Student: The target is the FAD assembly factor SdhE from Granulosicoccus: MNVEAEKLSKLRWRCRRGMRELDQAMRAYLDDHYVAASADEQALFEELQDLQDPDLFKLISGKAKEARYQIILDKMSFTLASRT

The starting antibody Fv, numbered sequentially along each chain, is: VH: EVKLHQSGAELVNPGASVKISCKAPGYDITDQFMEWVKQRPGHGLEWIGEIITIFNYINYNEKFKDKATFTADTSSNTAYMQLSSLTSDDSAVYYCAKGIYRYWGQGTTVTVSS VL: DIELTQSPSSMYASLGERVTITCKASQDIAGNLNWFQQKPGKSPKTLIYHADKLEDGVPSRFSGSGSGQDYSLIISSLEFEDMGIYYCLQGSLTPDTFGGGTKLELK

A model of the two together, with the target as the first chain:
């Protein structure tokens, strides 16, 4: 069995969080960026998947700012006019 | 200058409900966080919860999930909070805030008579 | 829940004095700390967001600093209009939580 393919399958399953906007953001990053990302960036994405949905949504929407995740958050397609 | 306009003060009986409105004339409120906050003298400030209308996102503080209901009317660009089954503990000033607390409403005083 | 502990709970200060108000979070909030002012009978007004960013229209005598769990609001030279109650708040971790407030009075 391909260990890399099994890992990607598990990560795709974990993108299904039950809120459409979270699913889309997480899926887009995984599909477009994860495989080409550094091991450190990949580990940070996996940390994001461990967050509870309200806290993850706060990061993706920009309500919470976390500098260490910003490289990933900038690559997710999500826009909110929260400060303007 | 952005100002949130809240509905006026309410004097109500125990067990009743009230519906507080919050509006920002000239600004869309449906695509931003709208926070609702309770302030009582001597008890500080408490977060009731938040809504983003266009994403159908609502998150209640567990303490208020059976007390408060958030809605919004996109045609009137108005957010609402309904408080139900009122008791004296619900007597407070209630605020809306938008844009991640960038703008605050003037507050709505709710007084539950004994 | 993240507890925010403000110090002092109240204070007197003179015009022109440098004033420092602190806020300690019960865990790391990564700079996600806002400060707001509430004058008697007035709407709250946010002064500082993300620990150290000044909101538009707020006088430059206000500044914020801090990281991790420890944050400060600084008024470099107190003016009469600065009297009121100051609160810290965090919204990065659910539920959003507030400090207990610091009442600032003219000496």
């Amino acid at each position: 069995m391909n260990v890399e393919a099994e890992k990607l399958s598990k990560l795709r399953w974990r993108c299904r969080r039950g809120m459409r906007e979270l699913d889309q953001a997480m899926r887009a990053y995984l599909d477009d960026h994860y495989v080409a990302a550094s091991a450190d960036e990949q580990a940070l994405f996996e940390e994001l998947q461990d967050l509870q949905d309200p806290d993850l949504f706060k990061l993706i929407s920009g309500k919470a700012k976390e500098a260490r995740y910003q490289i990933i958050l900038d690559k997710m397609s999500f826009t909110l006019a929260s400060r303007t | 200058e952005v100002k949130l306009h809240q509905s006026g003060a309410e004097l109500v009986n125990p067990g009743a409900s009230v519906k507080i409105s919050c509006k920002a004339p000239g600004y869309d409120i449906t695509d931003q966080f709208m926070e609702w906050v309770k302030q009582r003298p001597g008890h500080g400030l408490e977060w009731i919860g938040e809504i983003i209308t266009i994403f159908n996102y609502i998150n209640y503080n567990e303490k208020f999930k059976d007390k408060a209901t958030f809605t919004a009317d996109t045609s009137s660009n108005t957010a609402y909070m309904q408080l139900s089954s009122l008791t004296s503990d619900d007597s407070a000033v209630y605020y809306c805030a938008k844009g991640i607390y960038r703008y605050w409403g003037q507050g709505t005083t709710v007084t539950v008579s004994s | 829940d993240i507890e925010l502990t403000q110090s002092p709970s109240s204070m007197y200060a003179s015009l022109g004095e440098r004033v420092t108000i602190t806020c300690k979070a019960s865990q790391d909030i990564a700079g996600n700390l806002n400060w707001f002012q509430q004058k008697p009978g007035k709407s709250p007004k946010t002064l500082i967001y993300h620990a150290d960013k000044l909101e538009d229209g707020v006088p430059s005598r206000f500044s914020g600093s801090g990281s991790g769990q420890d944050y400060s609001l600084i008024i470099s030279s107190l003016e009469f209009e600065d009297m009121g109650i100051y609160y810290c708040l965090q919204g990065s971790l659910t539920p959003d939580t507030f400090g207990g407030g610091t009442k600032l009075e003219l000496k």

Tutor: All structures and binding changes here are computed predictions, not laboratory measurements.

Student: Does heavy-chain Asp31 to Met, with light-chain Leu93 to Asp, disrupt association with the target?

Tutor: Yes, predicted association is severely disrupted. Asp31 only grazes target Leu80 and Ala81, as Leu93 does target Asp55 and Lys58. The variant cannot be placed reliably, and such faint contacts leave the loss unexplained. The starting Fv remains the working design.

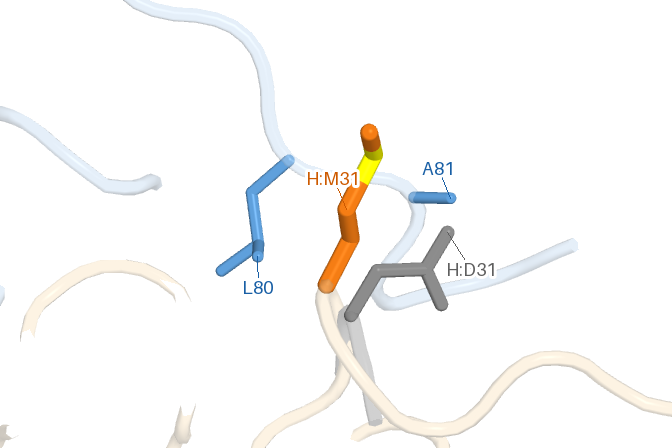
Heavy-chain Asp31 to Met, overlaid on the earlier pose, with the old side chain gray, the new one orange, and target Leu80 and Ala81 blue. Only one of the repeated predictions is pictured each time, with dashes for its possible hydrogen bonds; the discussion ignores those that don't recur across predictions.

Student: Is heavy-chain Glu35 to Gln, with heavy-chain Tyr57 to Leu, likely to harm binding?

Tutor: Yes, it is predicted to be very harmful. Glu35 forms a salt bridge with target Lys63, and Tyr57 rests against target Met19 and Phe57. No dependable pose emerges afterward, so the lost charge, the lost ring or both could be responsible.

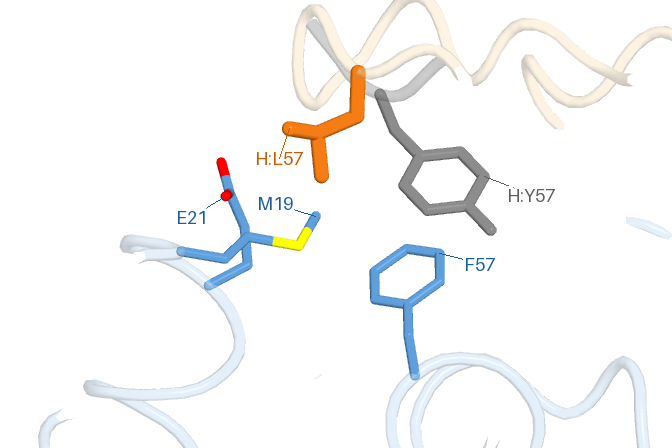
Heavy-chain Tyr57 to Leu, overlaid on the earlier pose, with target Met19, Glu21 and Phe57.

Student: Is light-chain Tyr49 to Phe, with light-chain Thr94 to Tyr, an improvement or a regression?

Tutor: A predicted regression. Tyr49 touches target Arg83, whereas Phe49 has no stable contact. Thr94 hydrogen-bonds to target Asp55 and Lys58, while Tyr94 merely lies against Pro54 and Lys58. Trading hydrogen bonds for bulk may suit this charged patch poorly.

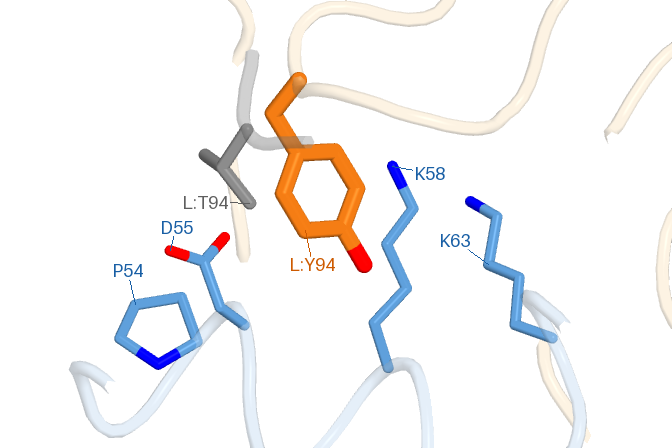
Light-chain Thr94 to Tyr, with target Pro54, Asp55 and Lys58.

Student: Should heavy-chain Arg102 to Pro and light-chain Asp52 to Asn go into affinity maturation?

Tutor: Yes, they boost predicted binding, and both enter the working design. Arg102 hydrogen-bonds to the backbone of target Arg83 but brings like charges together. Proline keeps contact without that repulsion, a plausible benefit. Light-chain 52 has no lasting contact either way. The pose also shifts, bringing heavy-chain Asp31 beside target Met19 and Glu21, so the cause is uncertain.

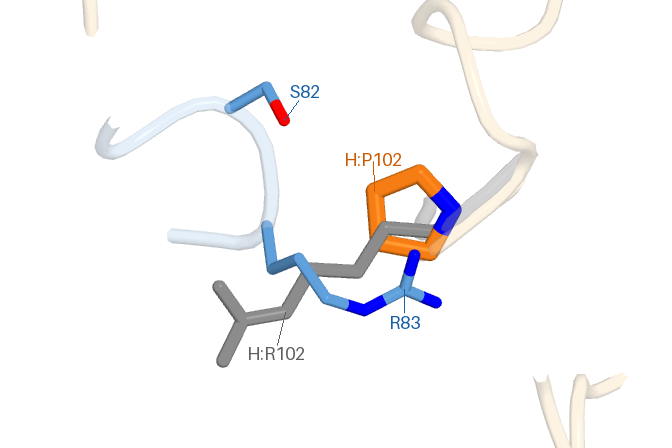
Heavy-chain Arg102 to Pro, with the old binder overlaid on the new pose beside target Ser82 and Arg83.

Student: Does heavy-chain Asp31 to Asn, with light-chain Pro95 to Gly, disrupt association?

Tutor: No, modelled association is promoted, and both are kept. Asn31 still touches target Met19 but no longer sets a negative charge near Glu21. Gly95 brushes target Lys58, where proline had no stable contact, and light-chain Leu93 now engages target Asp55 and Lys58. Charge relief and a more flexible loop may both contribute, despite hydrogen bonds lost elsewhere.

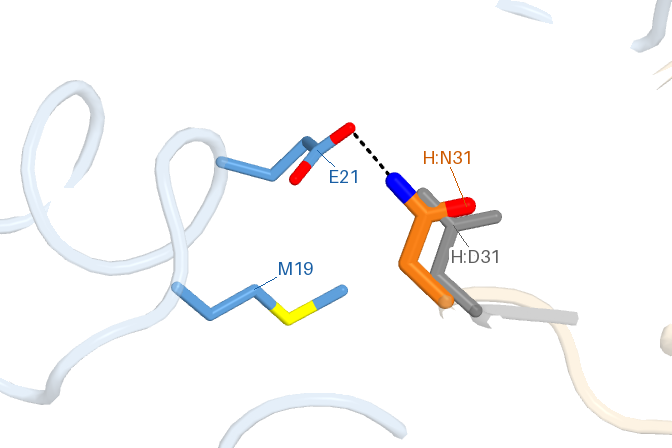
Heavy-chain Asp31 to Asn, with target Met19 and Glu21.

Student: Are heavy-chain Asn31 to Thr and Phe33 to Ile likely to be harmful?

Tutor: No, they are predicted to be neutral, and the working design stays. Thr31 preserves the contact with target Met19. Ile33 keeps phenylalanine's contacts with target Phe57 and Lys63 but loses Lys58, suggesting that a hydrophobic side chain without a ring can serve here.

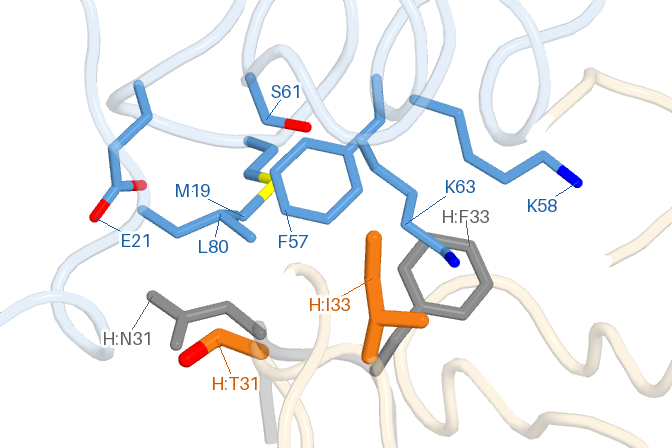
Heavy-chain Phe33 to Ile and Asn31 to Thr, with target Met19, Phe57, Lys58 and Lys63.

Student: How does heavy-chain Phe55 to Asn, with light-chain Gly95 to Asp, compare with the working design?

Tutor: It is a large predicted regression. Phe55 spans target Met19, Leu22, Asp53, Pro54 and Phe57, whereas Asn55 reaches only Met19. A small polar residue probably covers this largely hydrophobic patch badly. Asp95 also loses glycine's faint touch on target Lys58 and may share the blame.

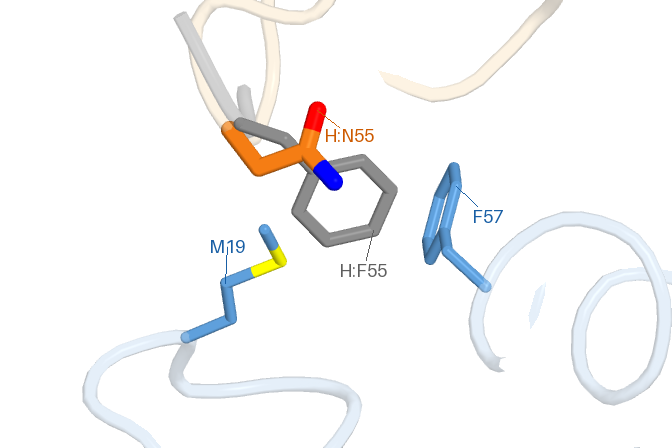
Heavy-chain Phe55 to Asn, with the old binder overlaid on the new pose beside target Met19 and Phe57.

Student: Should we carry forward heavy-chain Asn31 to Asp and Pro102 to Asp, with light-chain Gly95 to Thr?

Tutor: No, they undermine predicted binding. Asp31 still meets target Met19, Asp102 only skims target Arg83 where proline sat against it, and Thr95 loses the slight contact with target Lys58. Restoring an acid near target Glu21 may cost something, but these replacements cannot be judged separately.

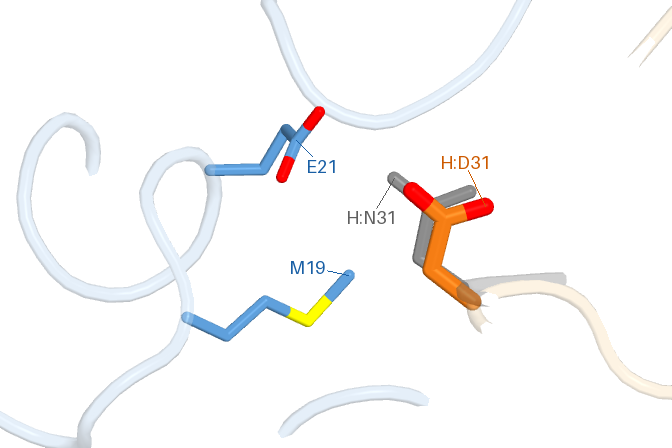
Heavy-chain Asn31 to Asp, with target Met19 and Glu21.

Student: Does heavy-chain Tyr57 to Phe, with light-chain Asn32 to Leu and Tyr49 to Leu, disrupt association?

Tutor: No, computed association is about the same, and none is adopted. Phe57 in the binder retains target Pro54 but loses the hydrogen bond to Lys58. Leu32 retains target Ala64 and Lys65 but loses the bond to the Lys63 backbone, and Leu49 lets go of target Arg83. Those interactions appear dispensable in this combination.

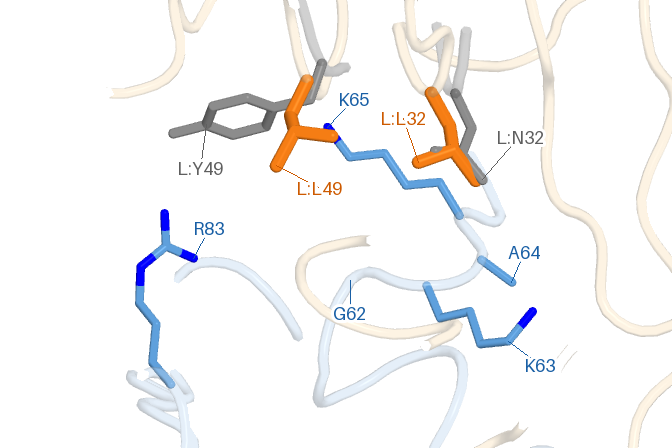
Light-chain Asn32 to Leu and Tyr49 to Leu, with target Lys63, Ala64, Lys65 and Arg83.

Student: Are heavy-chain Ile54 to Val and Phe55 to Leu, with light-chain Ala30 to Thr, likely to hurt?

Tutor: No, they are expected to benefit binding, and all join the working design. Val54 settles against target Met19, which isoleucine only grazed. Leu55 keeps target Met19, Asp53 and Pro54, gives up Leu22 and Phe57, and adds Gly18. Thr30 touches target Lys65 and Ala67, as alanine did. The smaller hydrophobic pair may fit better around Met19, though no replacement is tested alone.

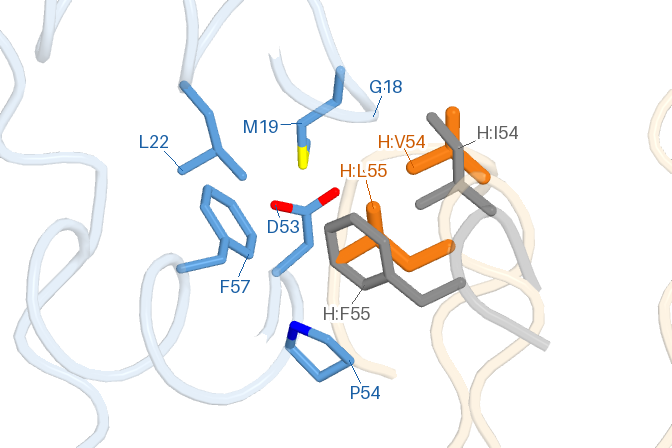
Heavy-chain Phe55 to Leu and Ile54 to Val, with target Gly18, Met19, Asp53 and Pro54.

Student: Is light-chain Ser92 to Gln, with light-chain Asp96 to Arg, an improvement or a regression?

Tutor: A severe predicted regression, with no reliable pose. Ser92 scarcely reaches target Lys58 and Ala64, but Asp96 forms a salt bridge with target Lys63. Arginine would turn that attraction into repulsion, which seems the likelier cause.

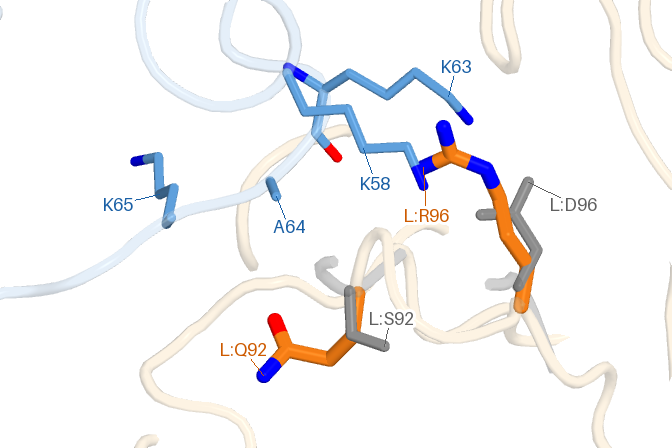
Light-chain Ser92 to Gln and Asp96 to Arg, overlaid on the earlier pose, with target Lys58, Lys63 and Ala64.

Student: Should heavy-chain Asn31 to Tyr and light-chain Ser92 to Val go into affinity maturation?

Tutor: No, they weaken modelled binding. In the working design, Asn31 now hydrogen-bonds to target Glu21, whereas tyrosine only leans on it. Val92 loses serine's faint contacts, and heavy-chain Leu55 loses target Gly18. The missing hydrogen bond may be part of the cost.

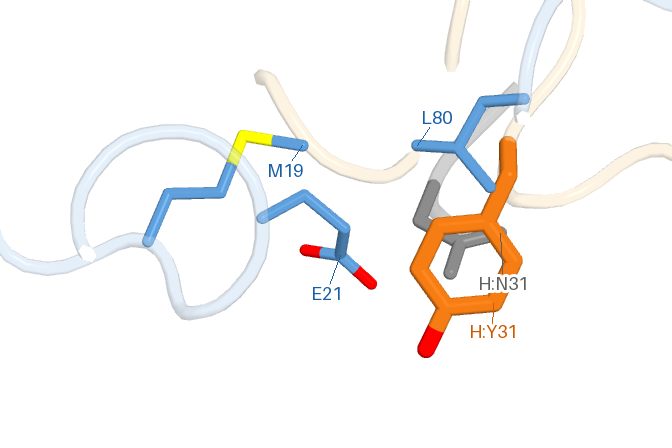
Heavy-chain Asn31 to Tyr, with target Met19, Glu21 and Leu80.

Student: Does heavy-chain Phe33 to Trp, with light-chain Asn32 to Tyr, disrupt association?

Tutor: Yes, predicted association falls sharply. Trp33 keeps target Phe57 and Lys63 but exchanges Lys58 for Ser61. Tyr32 touches target Lys63 without asparagine's bond to its backbone and loses Lys65, while light-chain Thr30 comes away from target Lys65 and Ala67. The larger rings may displace their neighbors.

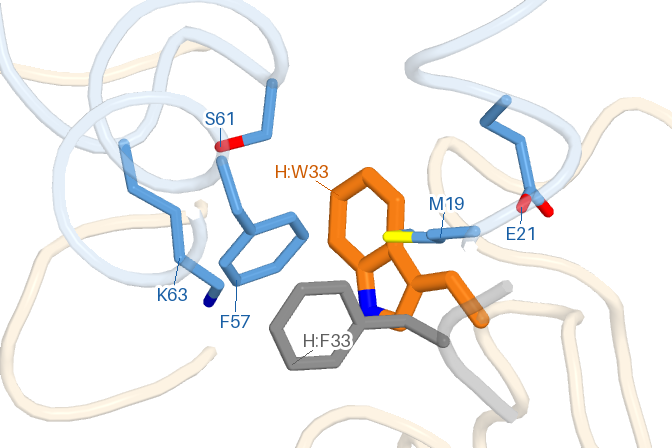
Heavy-chain Phe33 to Trp, with the old binder overlaid on the new pose beside target Phe57, Ser61 and Lys63.

Student: Is heavy-chain Pro102 to Gly, with light-chain Asn52 to Asp, likely to be harmful?

Tutor: No, the prediction is neutral, so the working design stands. Gly102 touches target Arg83 more lightly than proline, and light-chain 52 still makes no stable contact. This suggests that the earlier gain owed more to removing arginine than to proline itself or to Asn52.

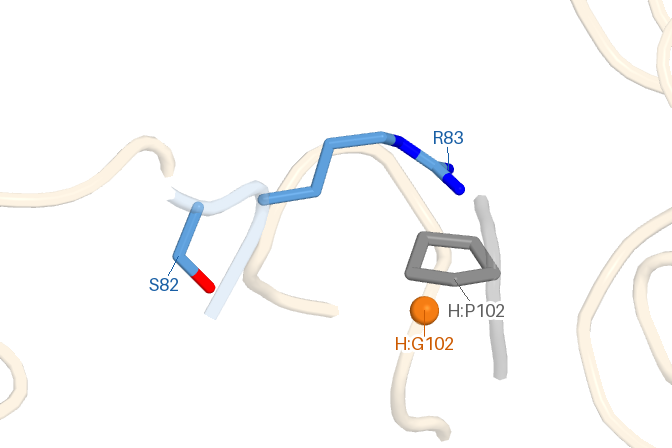
Heavy-chain Pro102 to Gly, with target Ser82 and Arg83.

Student: Is the design with heavy-chain Tyr57 to Asp and light-chain Asn32 to Trp a step forward or back?

Tutor: A long step back in predicted binding. Asp57 keeps target Pro54 but loses the hydrogen bond to Lys58, a loss tolerated with phenylalanine. Trp32 keeps asparagine's contacts and adds target Gly62 and Ala64, though light-chain His50 loses target Lys65. The contacts alone do not explain so large a drop; the acid or the bulk may be responsible.

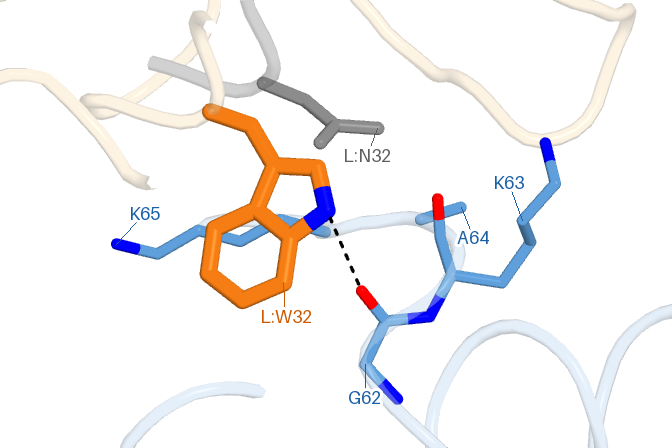
Light-chain Asn32 to Trp, with target Gly62, Lys63, Ala64 and Lys65.

Student: Should heavy-chain Leu55 to Pro and Tyr57 to Glu be carried forward?

Tutor: No, they greatly undermine predicted binding. Pro55 exchanges target Gly18 for Phe57, and heavy-chain Val54 loses target Met19. Glu57 still touches target Pro54, but loses the bond to Lys58 and puts a negative charge near target Asp55. Repulsion and a proline-constrained loop are both plausible causes.

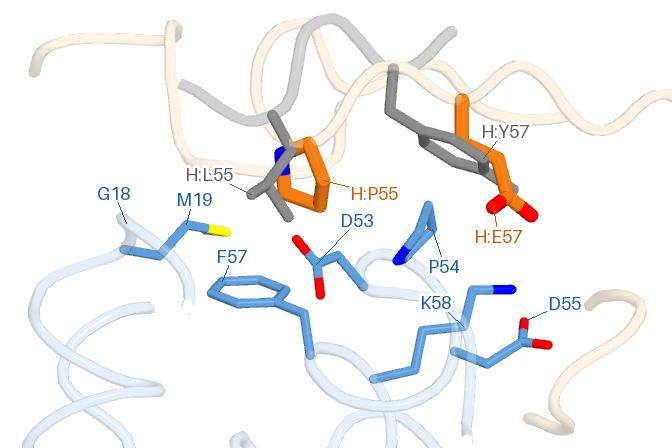
Heavy-chain Leu55 to Pro and Tyr57 to Glu, with target Met19, Pro54, Asp55 and Lys58.

Student: Which design is best overall?

Tutor: The one carrying heavy-chain Asp31 to Asn, Ile54 to Val, Phe55 to Leu and Arg102 to Pro, with light-chain Ala30 to Thr, Asp52 to Asn and Pro95 to Gly. Its interface is confidently modelled, and its predicted binding is far better than at the start: VH: EVKLHQSGAELVNPGASVKISCKAPGYDITNQFMEWVKQRPGHGLEWIGEIITVLNYINYNEKFKDKATFTADTSSNTAYMQLSSLTSDDSAVYYCAKGIYPYWGQGTTVTVSS VL: DIELTQSPSSMYASLGERVTITCKASQDITGNLNWFQQKPGKSPKTLIYHANKLEDGVPSRFSGSGSGQDYSLIISSLEFEDMGIYYCLQGSLTGDTFGGGTKLELK

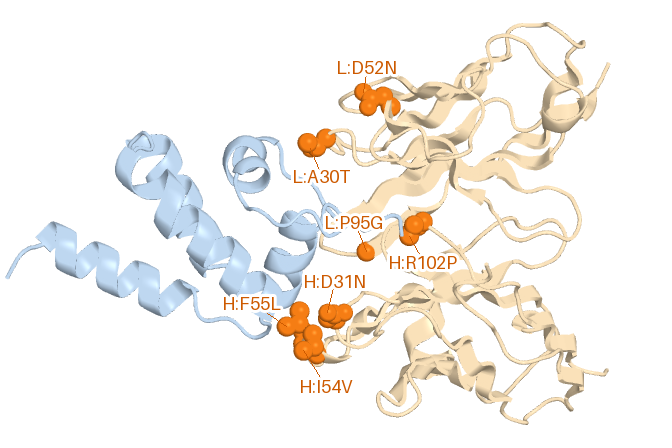
The final complex, with the target pale blue, the binder pale orange and side chains that differ from the start as orange spheres.

Student: So what does this target want from a binder?

Tutor: The predictions favor acids facing its basic residues. Heavy-chain Glu35 and Glu50 and light-chain Asp96 pair with target Lys63, Glu50 also reaches target Lys58, and light-chain Glu55 pairs with target Arg83.

They also favor moderately sized hydrophobic residues at heavy-chain 33, 52, 54 and 55, covering target Phe57, Met19 and Pro54, with an aromatic ring at heavy-chain 57. Heavy-chain Ile100 and light-chain Leu93 add packing and backbone hydrogen bonds. Small neutral residues suit heavy-chain 31, near target Glu21, and heavy-chain 102, near target Arg83.

Since replacements come in groups, the cautions are inferences: avoid like charges beside target Glu21, Asp55, Lys63 and Arg83, a small polar residue at heavy-chain 55, acids at heavy-chain 57, and large rings at light-chain 32.